# A nanobody against a staphylococcal ROK family protein

A glutamate on one helix of the target, a ROK family protein from Staphylococcaceae, was the site's most distinctive residue: the starting nanobody's CDR2 loop surrounded it with hydrogen bonds.

Target sequence: MQYFVADFFNPNTQLSIIDGQGEIIDQQTVRIEPTQYVNQLAEYIIELSHENHLYHDDIKAIGLNITDIESINYTDSEQLKADLESKFGFSAIVDKDHDTLVKSLVE

Starting nanobody: EVQLQESGGGLVQAGGSLRLSCAASGRTDSIVAMGWFRQAPGKEREFVAEIFFRSGNKYYADSVKGRFTISRDNAKNTVYLQMNSLKPEDTAVYYCAAYVIGDTTKIYWGQGTQVTVSS

Predicted starting complex, target first:
């Protein structure tokens, strides 16, 4: 039972795989084009997951920690959440605080 | 929709080599990775090799590292699996897979190509 967390610190995104206790399994920092953020995020998440032998059924949810969604060409956080859920086929949470986000994912 | 066509399978003696090809057609502009899985009789399908298109990074199962090489034709959505130092344990149907990110994330499979390694 694994989760993804993406922490957006413009222009970088820190991607983490965490377990059900919130412990980091693997982590990497990438730079994602703002106009293609959701698509490129998905590309990097697929690659990081496969590097760790995790496939779609092994992932429960993704959290995106982002303060300013306009920096990735969104104006509606519910639409961003919906786009993430549609892209991945599993639950997504969008929040502005890493610790709150992690608690929401694993609980 | 994406269609995948494998080729290059066959019968080869242990220690020999084969090169598999997988050509993707259809709506290929959203393919982010392609790779190979294999399934031996009575066993589950297992990962063999994968290449990611943006990064160029390649990943291999431990059982094939150093013997198999995945590559991509940069101008096409075609990937190759060069299989060297083949062992009877490599005998399986080899399936091409493509990971596509469109409106949703999907995996597409080819029909498979048989590789048989005789001792």
């Amino acid at each position: 039972m694994q989760y993804f967390v993406a922490d957006f610190f413009n222009p970088n995104t820190q991607l983490s795989i965490i377990d059900g206790q919130g412990e980091i399994i693997d982590q990497q920092t990438v730079r994602i084009e703002p106009t293609q953020y959701v698509n490129q995020l998905a590309e990097y998440i697929i690659e990081l997951s496969h590097e760790n032998h995790l496939y779609h059924d092994d992932i429960k949810a993704i959290g995106l920690n982002i303060t300013d969604i306009e920096s990735i060409n969104y104006t509606d956080s519910e639409q961003l959440k919906a786009d993430l859920e549609s892209k991945f086929g599993f639950s997504a949470i969008v929040d502005k605080d890493h610790d709150t986000l992690v608690k929401s994912l694993v609980e | 929709e994406v269609q995948l066509q494998e080729s290059g399978g066959g019968l080869v003696q242990a220690g020999g080599s084969l090169r598999l090809s997988c050509a993707a057609s259809g709506r290929t502009d959203s393919i982010v990775a392609m790779g190979w899985f294999r399934q031996a009789p009575g066993k589950e399908r297992e990962f063999v090799a994968e290449i990611f298109f943006r990064s160029g990074n390649k990943y291999y199962a431990d059982s094939v590292k150093g013997r198999f090489t995945i590559s991509r034709d940069n101008a096409k959505n075609t990937v190759y699996l060069q299989m060297n130092s083949l062992k009877p344990e490599d005998t399986a149907v080899y399936y091409c897979a493509a990971y596509v990110i469109g409106d949703t994330t999907k995996i597409y499979w080819g029909q498979g190509t048989q590789v048989t390694v005789s001792s």

That glutamate, E47, shared its helix with E43, I46, H50 and E51. The binder's CDR3 reached a second helix, at the target's S86 and K87. Numbering is sequential along each chain, not by an antibody scheme. All structures and binding effects here were predicted, not measured.

## S to R at position 55

The binder's S55, in CDR2, hydrogen-bonded to the target's E47. Modelling placed the arginine variant below the starting design. No reliable pose emerged, so it was unclear why a positive charge near a glutamate did not help.

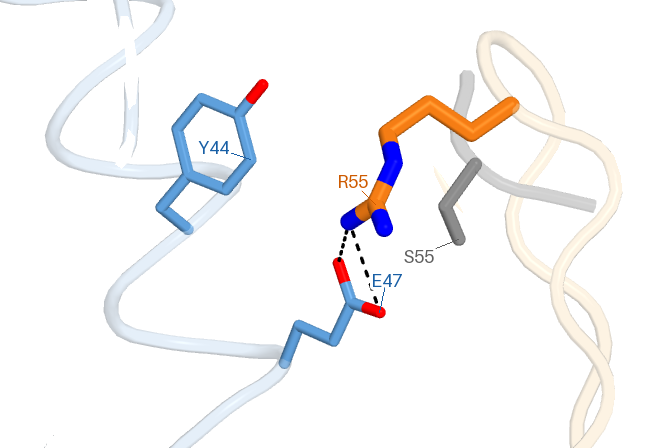
S to R at position 55 near the target's Y44 and E47, with the old side chain gray, the new one orange and target residues blue. Each close-up shows one of several predicted models, with close polar atoms joined by dashes; the text follows the consensus of the predictions, so the two can differ.

## Y to L at position 99, G to A at position 102

In CDR3, Y99 rested against the target's H50, and the backbone of G102 hydrogen-bonded to the target's K87. The predicted hold tightened, and both substitutions were carried forward. L99 lay against the target's I46 and A102 kept the backbone bond, although the binder's T104 and T105 each lost a hydrogen bond. Better nonpolar packing or a stiffer loop could have been responsible.

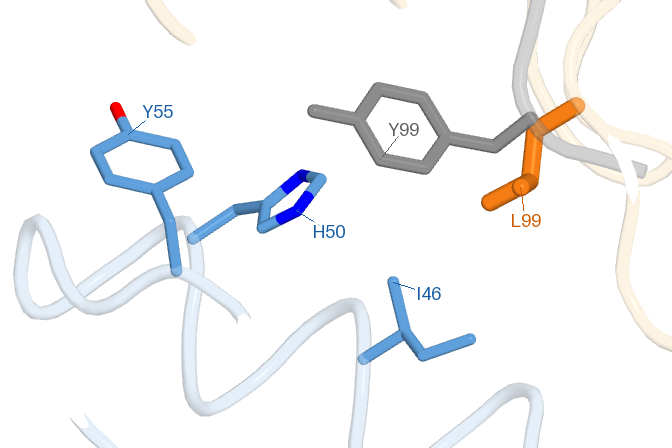
Y to L at position 99, with the target's I46, H50 and Y55.

## K to T at position 106

The binder's K106 had no lasting contact with the target. The variant's predicted affinity came out about even with the best design so far, and lysine was retained. Threonine made no steady contact either, suggesting that this position lay outside the interface.

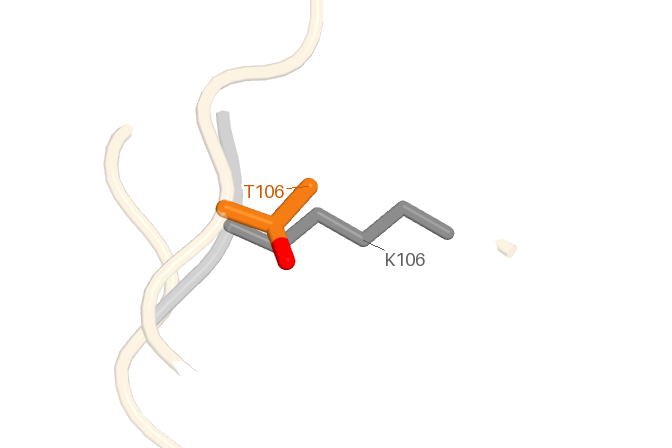
K to T at position 106, with no target residue close enough to draw.

## Y to D at position 59, T to S at position 105

The binder's Y59 lay across the target's E47 and E51, hydrogen-bonding to E47, while T105 bonded to the target's backbone at K87. This variant was predicted to engage far less strongly than the best design so far. Its pose was uncertain. Aspartate may have been repelled by the glutamates, though serine's share was unknown.

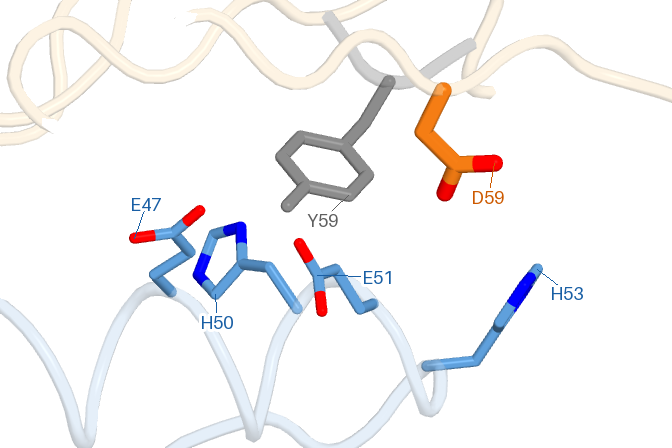
Y to D at position 59, with the target's E47, H50, E51 and H53.

## T to R at position 105

The binder's T105 still hydrogen-bonded to the backbone of the target's K87. With arginine, the modelled complex weakened. R105 touched the target's I46 and H56, hydrogen-bonding to the latter, but the bond to K87 was gone. A long, charged side chain probably suited the nonpolar surface at I46 poorly.

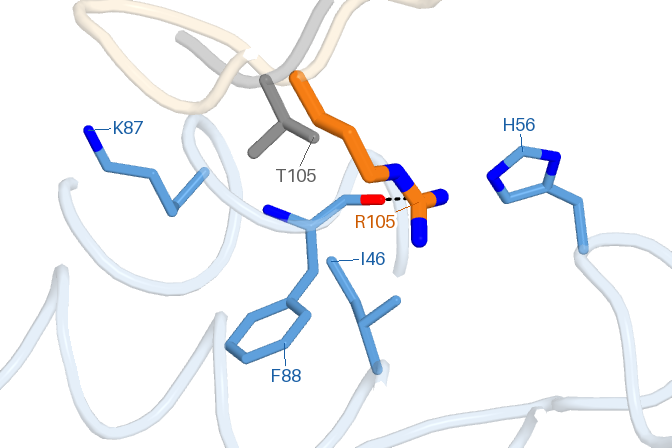
T to R at position 105, with the target's I46, H56, K87 and F88.

## S to K at position 55

Lysine replaced the serine that hydrogen-bonded to the target's E47. Following this substitution, the binder was predicted to bind more weakly. K55 only grazed the target's Y44, while the binder's F52 and R54 lost packing against the target's H50 and E43, respectively. Lysine apparently surrendered a hydrogen bond without gaining a salt bridge.

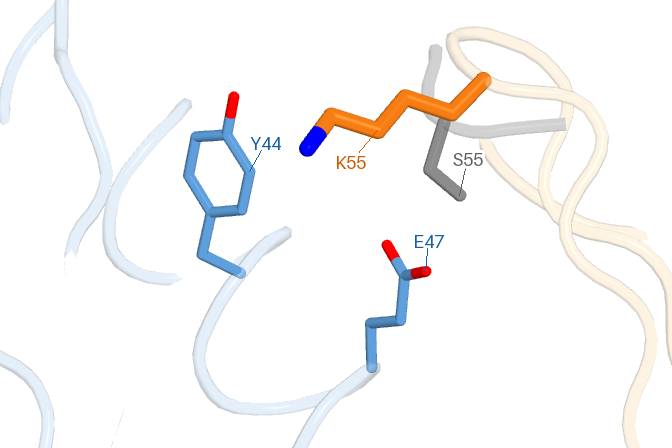
S to K at position 55, with the target's Y44 and E47.

## V to L at position 32, R to S at position 54

V32, in CDR1, touched the target's E43. The binder's R54 formed a salt bridge with E43 and lay along it, Q40 and Y44. Modelling put the variant far below the best design so far, with no dependable pose. Losing the salt bridge was a plausible cause, but leucine's effect could not be separated.

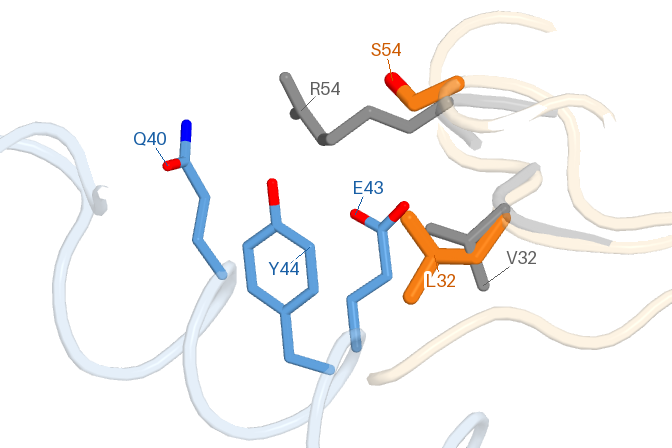
R to S at position 54 and V to L at position 32, overlaid on the earlier design's pose, with the target's Q40, E43 and Y44.

## S to R at position 55, Y to F at position 59

The binder's S55 and Y59 both hydrogen-bonded to the target's E47. The predicted hold grew tighter, and this pair was carried forward. R55 formed a salt bridge with E47, lay against the target's Y44 and hydrogen-bonded to its Q28. F59 kept the ring's contacts with E47 and E51.

Arginine here had fared worse in the starting design. Removing the tyrosine hydroxyl may have freed E47 to receive it, although CDR3 had also changed in the meantime.

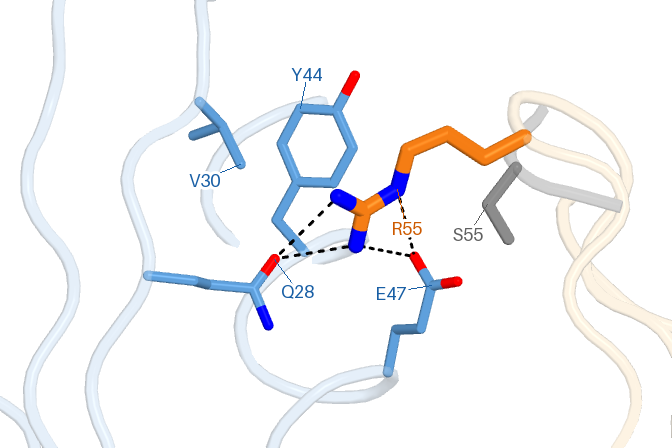
S to R at position 55, with the target's Q28, V30, Y44 and E47.

## T to V at position 105

The hydrogen bond from the binder's T105 to the target's K87 backbone was still present. The valine variant came out ahead in predicted affinity and became the best design so far. V105 nestled against the target's I46 and K87. Valine has threonine's shape with a methyl in place of the hydroxyl, which suggested that this spot preferred compact, nonpolar groups.

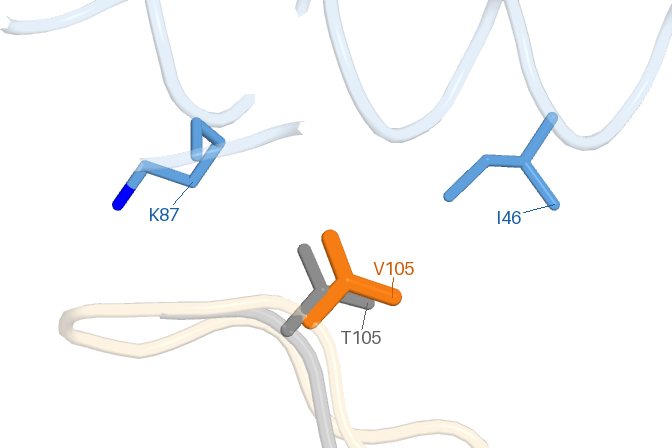
T to V at position 105, with the target's I46 and K87.

## V to Y at position 32

The binder's small V32 sat against the target's E43. The tyrosine variant engaged the target far less strongly in the model. Y32 touched E43 and hydrogen-bonded to E47, but the binder's R54 lost its packing on the target's Q40, E43 and Y44. The ring probably crowded the arginine, costing more than the new bond repaid.

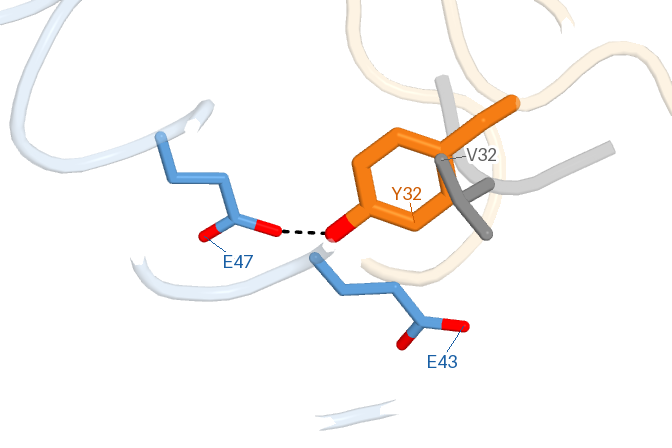
V to Y at position 32, with the target's E43 and E47.

## E to V at position 50, R to H at position 54

The binder's E50 hydrogen-bonded to the target's H50, and R54 paired with the target's E43. Owing to these substitutions, the computed complex weakened greatly. V50 scarcely reached H50, and H54 bonded to the target's Y44 but no longer met E43. Either lost polar interaction could have contributed.

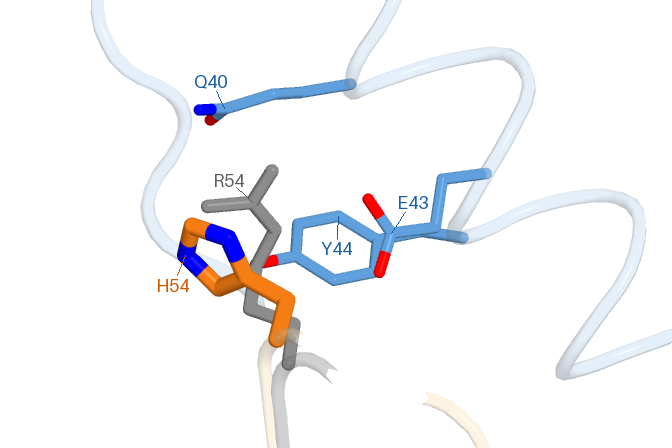
R to H at position 54, with the target's Q40, E43 and Y44.

## V to Y at position 32, R to S at position 54

The binder's V32 and R54 both contacted the target's E43. After their replacement, predicted binding was far weaker. Y32 still touched E43, but S54 merely brushed the target's E47, and the binder's R55 lost the target's Q28 and Y44. Any room that serine made for the ring apparently could not offset the missing salt bridge.

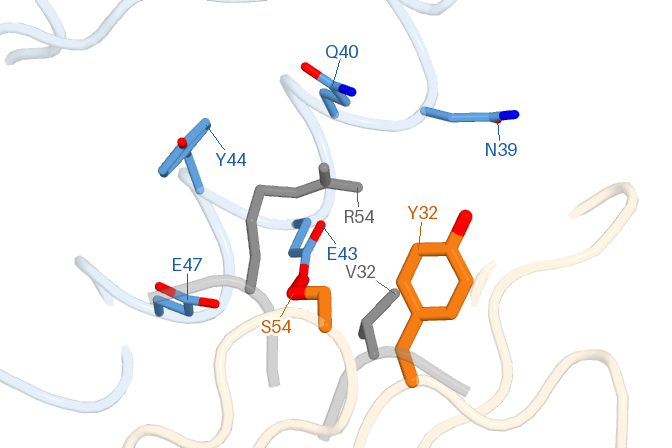
R to S at position 54 and V to Y at position 32, with the target's N39, Q40, E43, Y44 and E47.

## R to L at position 54, N to R at position 57

The binder's R54 bridged to the target's E43, and N57 hydrogen-bonded to the target's E47. Modelling placed this variant far below the best design so far. L54 preserved the packing on the target's Q40, E43 and Y44, and R57 formed salt bridges with E47 and E51. The binder's D103 lost a backbone bond to the target's K87. Charge elsewhere along the helix seemed no substitute for charge at E43, though neither substitution was tested alone.

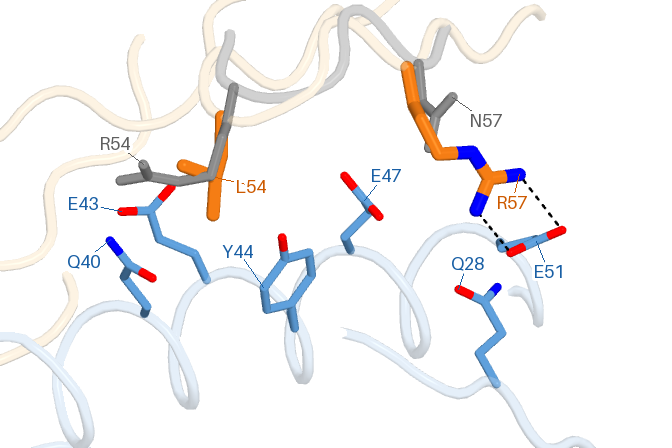
R to L at position 54 and N to R at position 57, with the target's Q28, Q40, E43, Y44, E47 and E51.

## F to N at position 59, A to E at position 102

The binder's F59 covered the target's E47 and E51, and the A102 backbone bonded to the target's K87. The predicted hold loosened. N59 reached only E51, while E102 kept the backbone bond without forming a salt bridge to K87. Lost ring packing was a likely contributor, though the added negative charge may also have mattered.

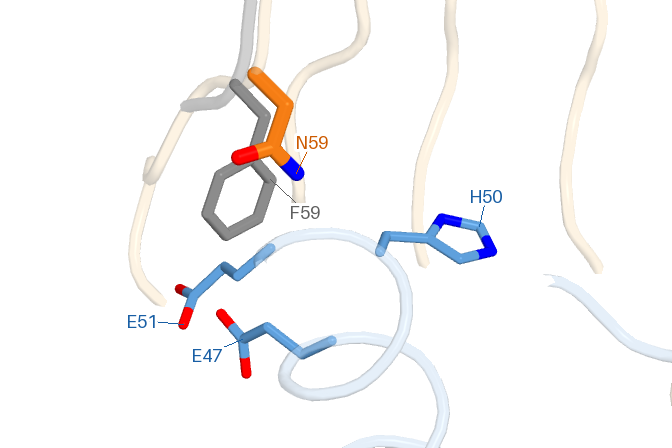
F to N at position 59, with the target's E47, H50 and E51.

## V to S at position 100

V100, in CDR3, made no steady contact with the target. The serine variant came out ahead in predicted affinity and was carried forward. S100 had no steady contact either, but the binder's I101 and T104 gained hydrogen bonds to the target's K87 and S86, respectively. Some packing was lost, including that of the binder's L99 on the target's I46. Serine probably acted indirectly, letting the loop resettle.

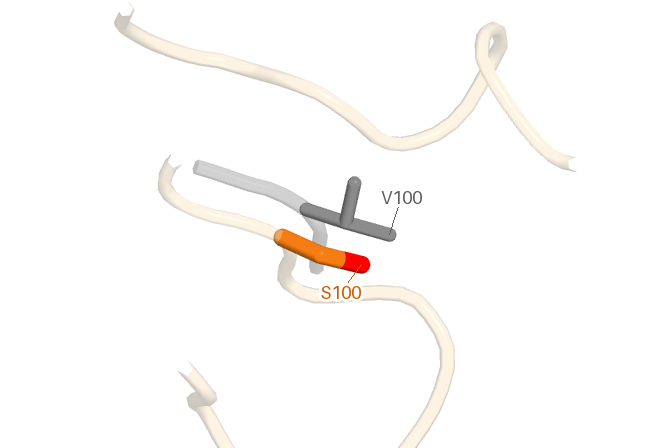
V to S at position 100, with no target residue close enough to draw.

## R to P at position 55, V to Q at position 105

The binder's R55 contacted the target's Q28, Y44 and E47, while V105 lay against the target's I46 and K87. The variant was predicted to engage far less strongly, and its placement was unresolved. Proline could not form the salt bridge and glutamine put a polar group at a nonpolar spot, so either may have hurt.

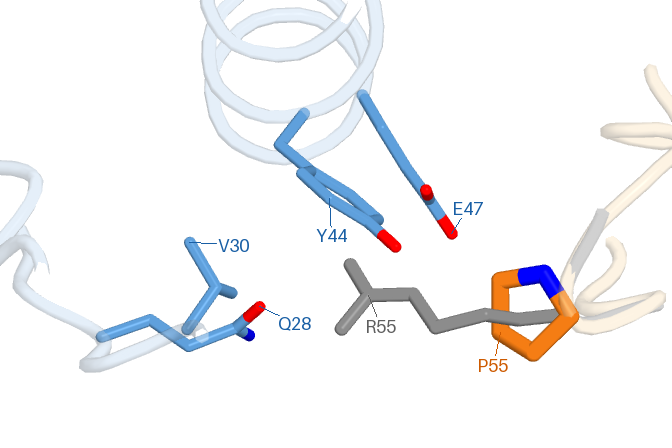
R to P at position 55, overlaid on the earlier design's pose, with the target's Q28, V30, Y44 and E47.

## R to Y at position 54

The binder's R54 lay against the target's E43 and Y44, forming a salt bridge with E43. With tyrosine, the modelled complex weakened greatly. Y54 made only glancing contact with either residue, and small packing gains elsewhere did not compensate. This lone substitution gave the clearest evidence that arginine's charge and reach mattered here.

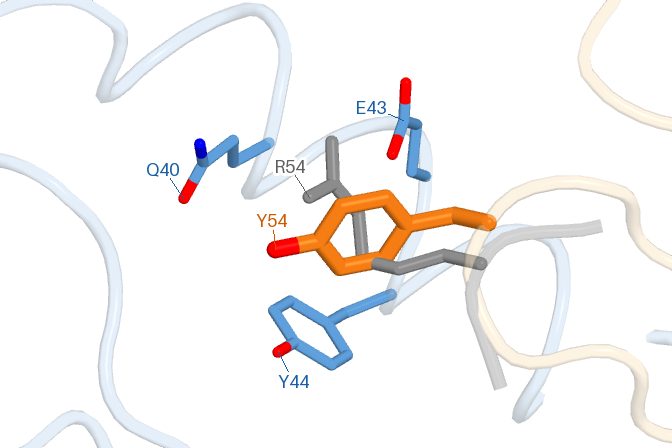
R to Y at position 54, with the target's Q40, E43 and Y44.

## What the target favored

The best design overall carried S to R at position 55, Y to F at 59, Y to L at 99, V to S at 100, G to A at 102 and T to V at 105. It was predicted to bind far better than the starting nanobody, with a confidently modelled interface.

Final sequence: EVQLQESGGGLVQAGGSLRLSCAASGRTDSIVAMGWFRQAPGKEREFVAEIFFRRGNKFYADSVKGRFTISRDNAKNTVYLQMNSLKPEDTAVYYCAALSIADTVKIYWGQGTQVTVSS

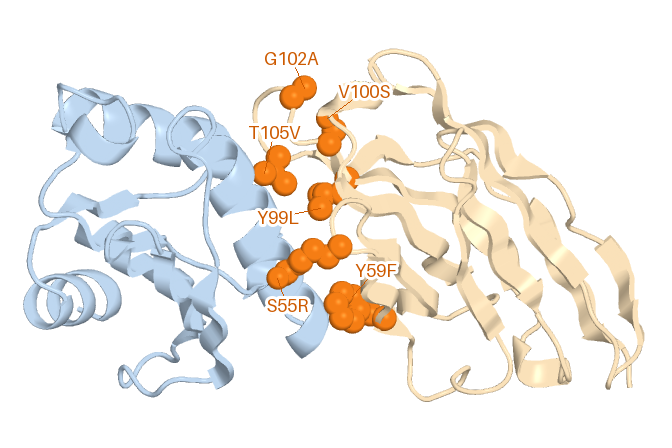
The final complex, with the target pale blue, the binder pale orange and side chains that differ from the start as orange spheres.

The predictions favored arginine at binder position 54, facing the target's E43; every variant without it fared far worse. They favored a second arginine at 55, facing the target's E47, when accompanied by phenylalanine at 59. The binder's E50 and F52 met the target's H50, and N57 bonded to E47, though none was tested alone. In CDR3, they favored compact, nonpolar valine at 105 against the target's I46, and serine at 100 in a loop hydrogen-bonded to the target's S86 and K87.

The predictions argued against a bulky ring at binder position 32, lysine at 55 and arginine at 105. From paired substitutions only, they also disfavored proline at 55 and small polar or acidic residues at 59.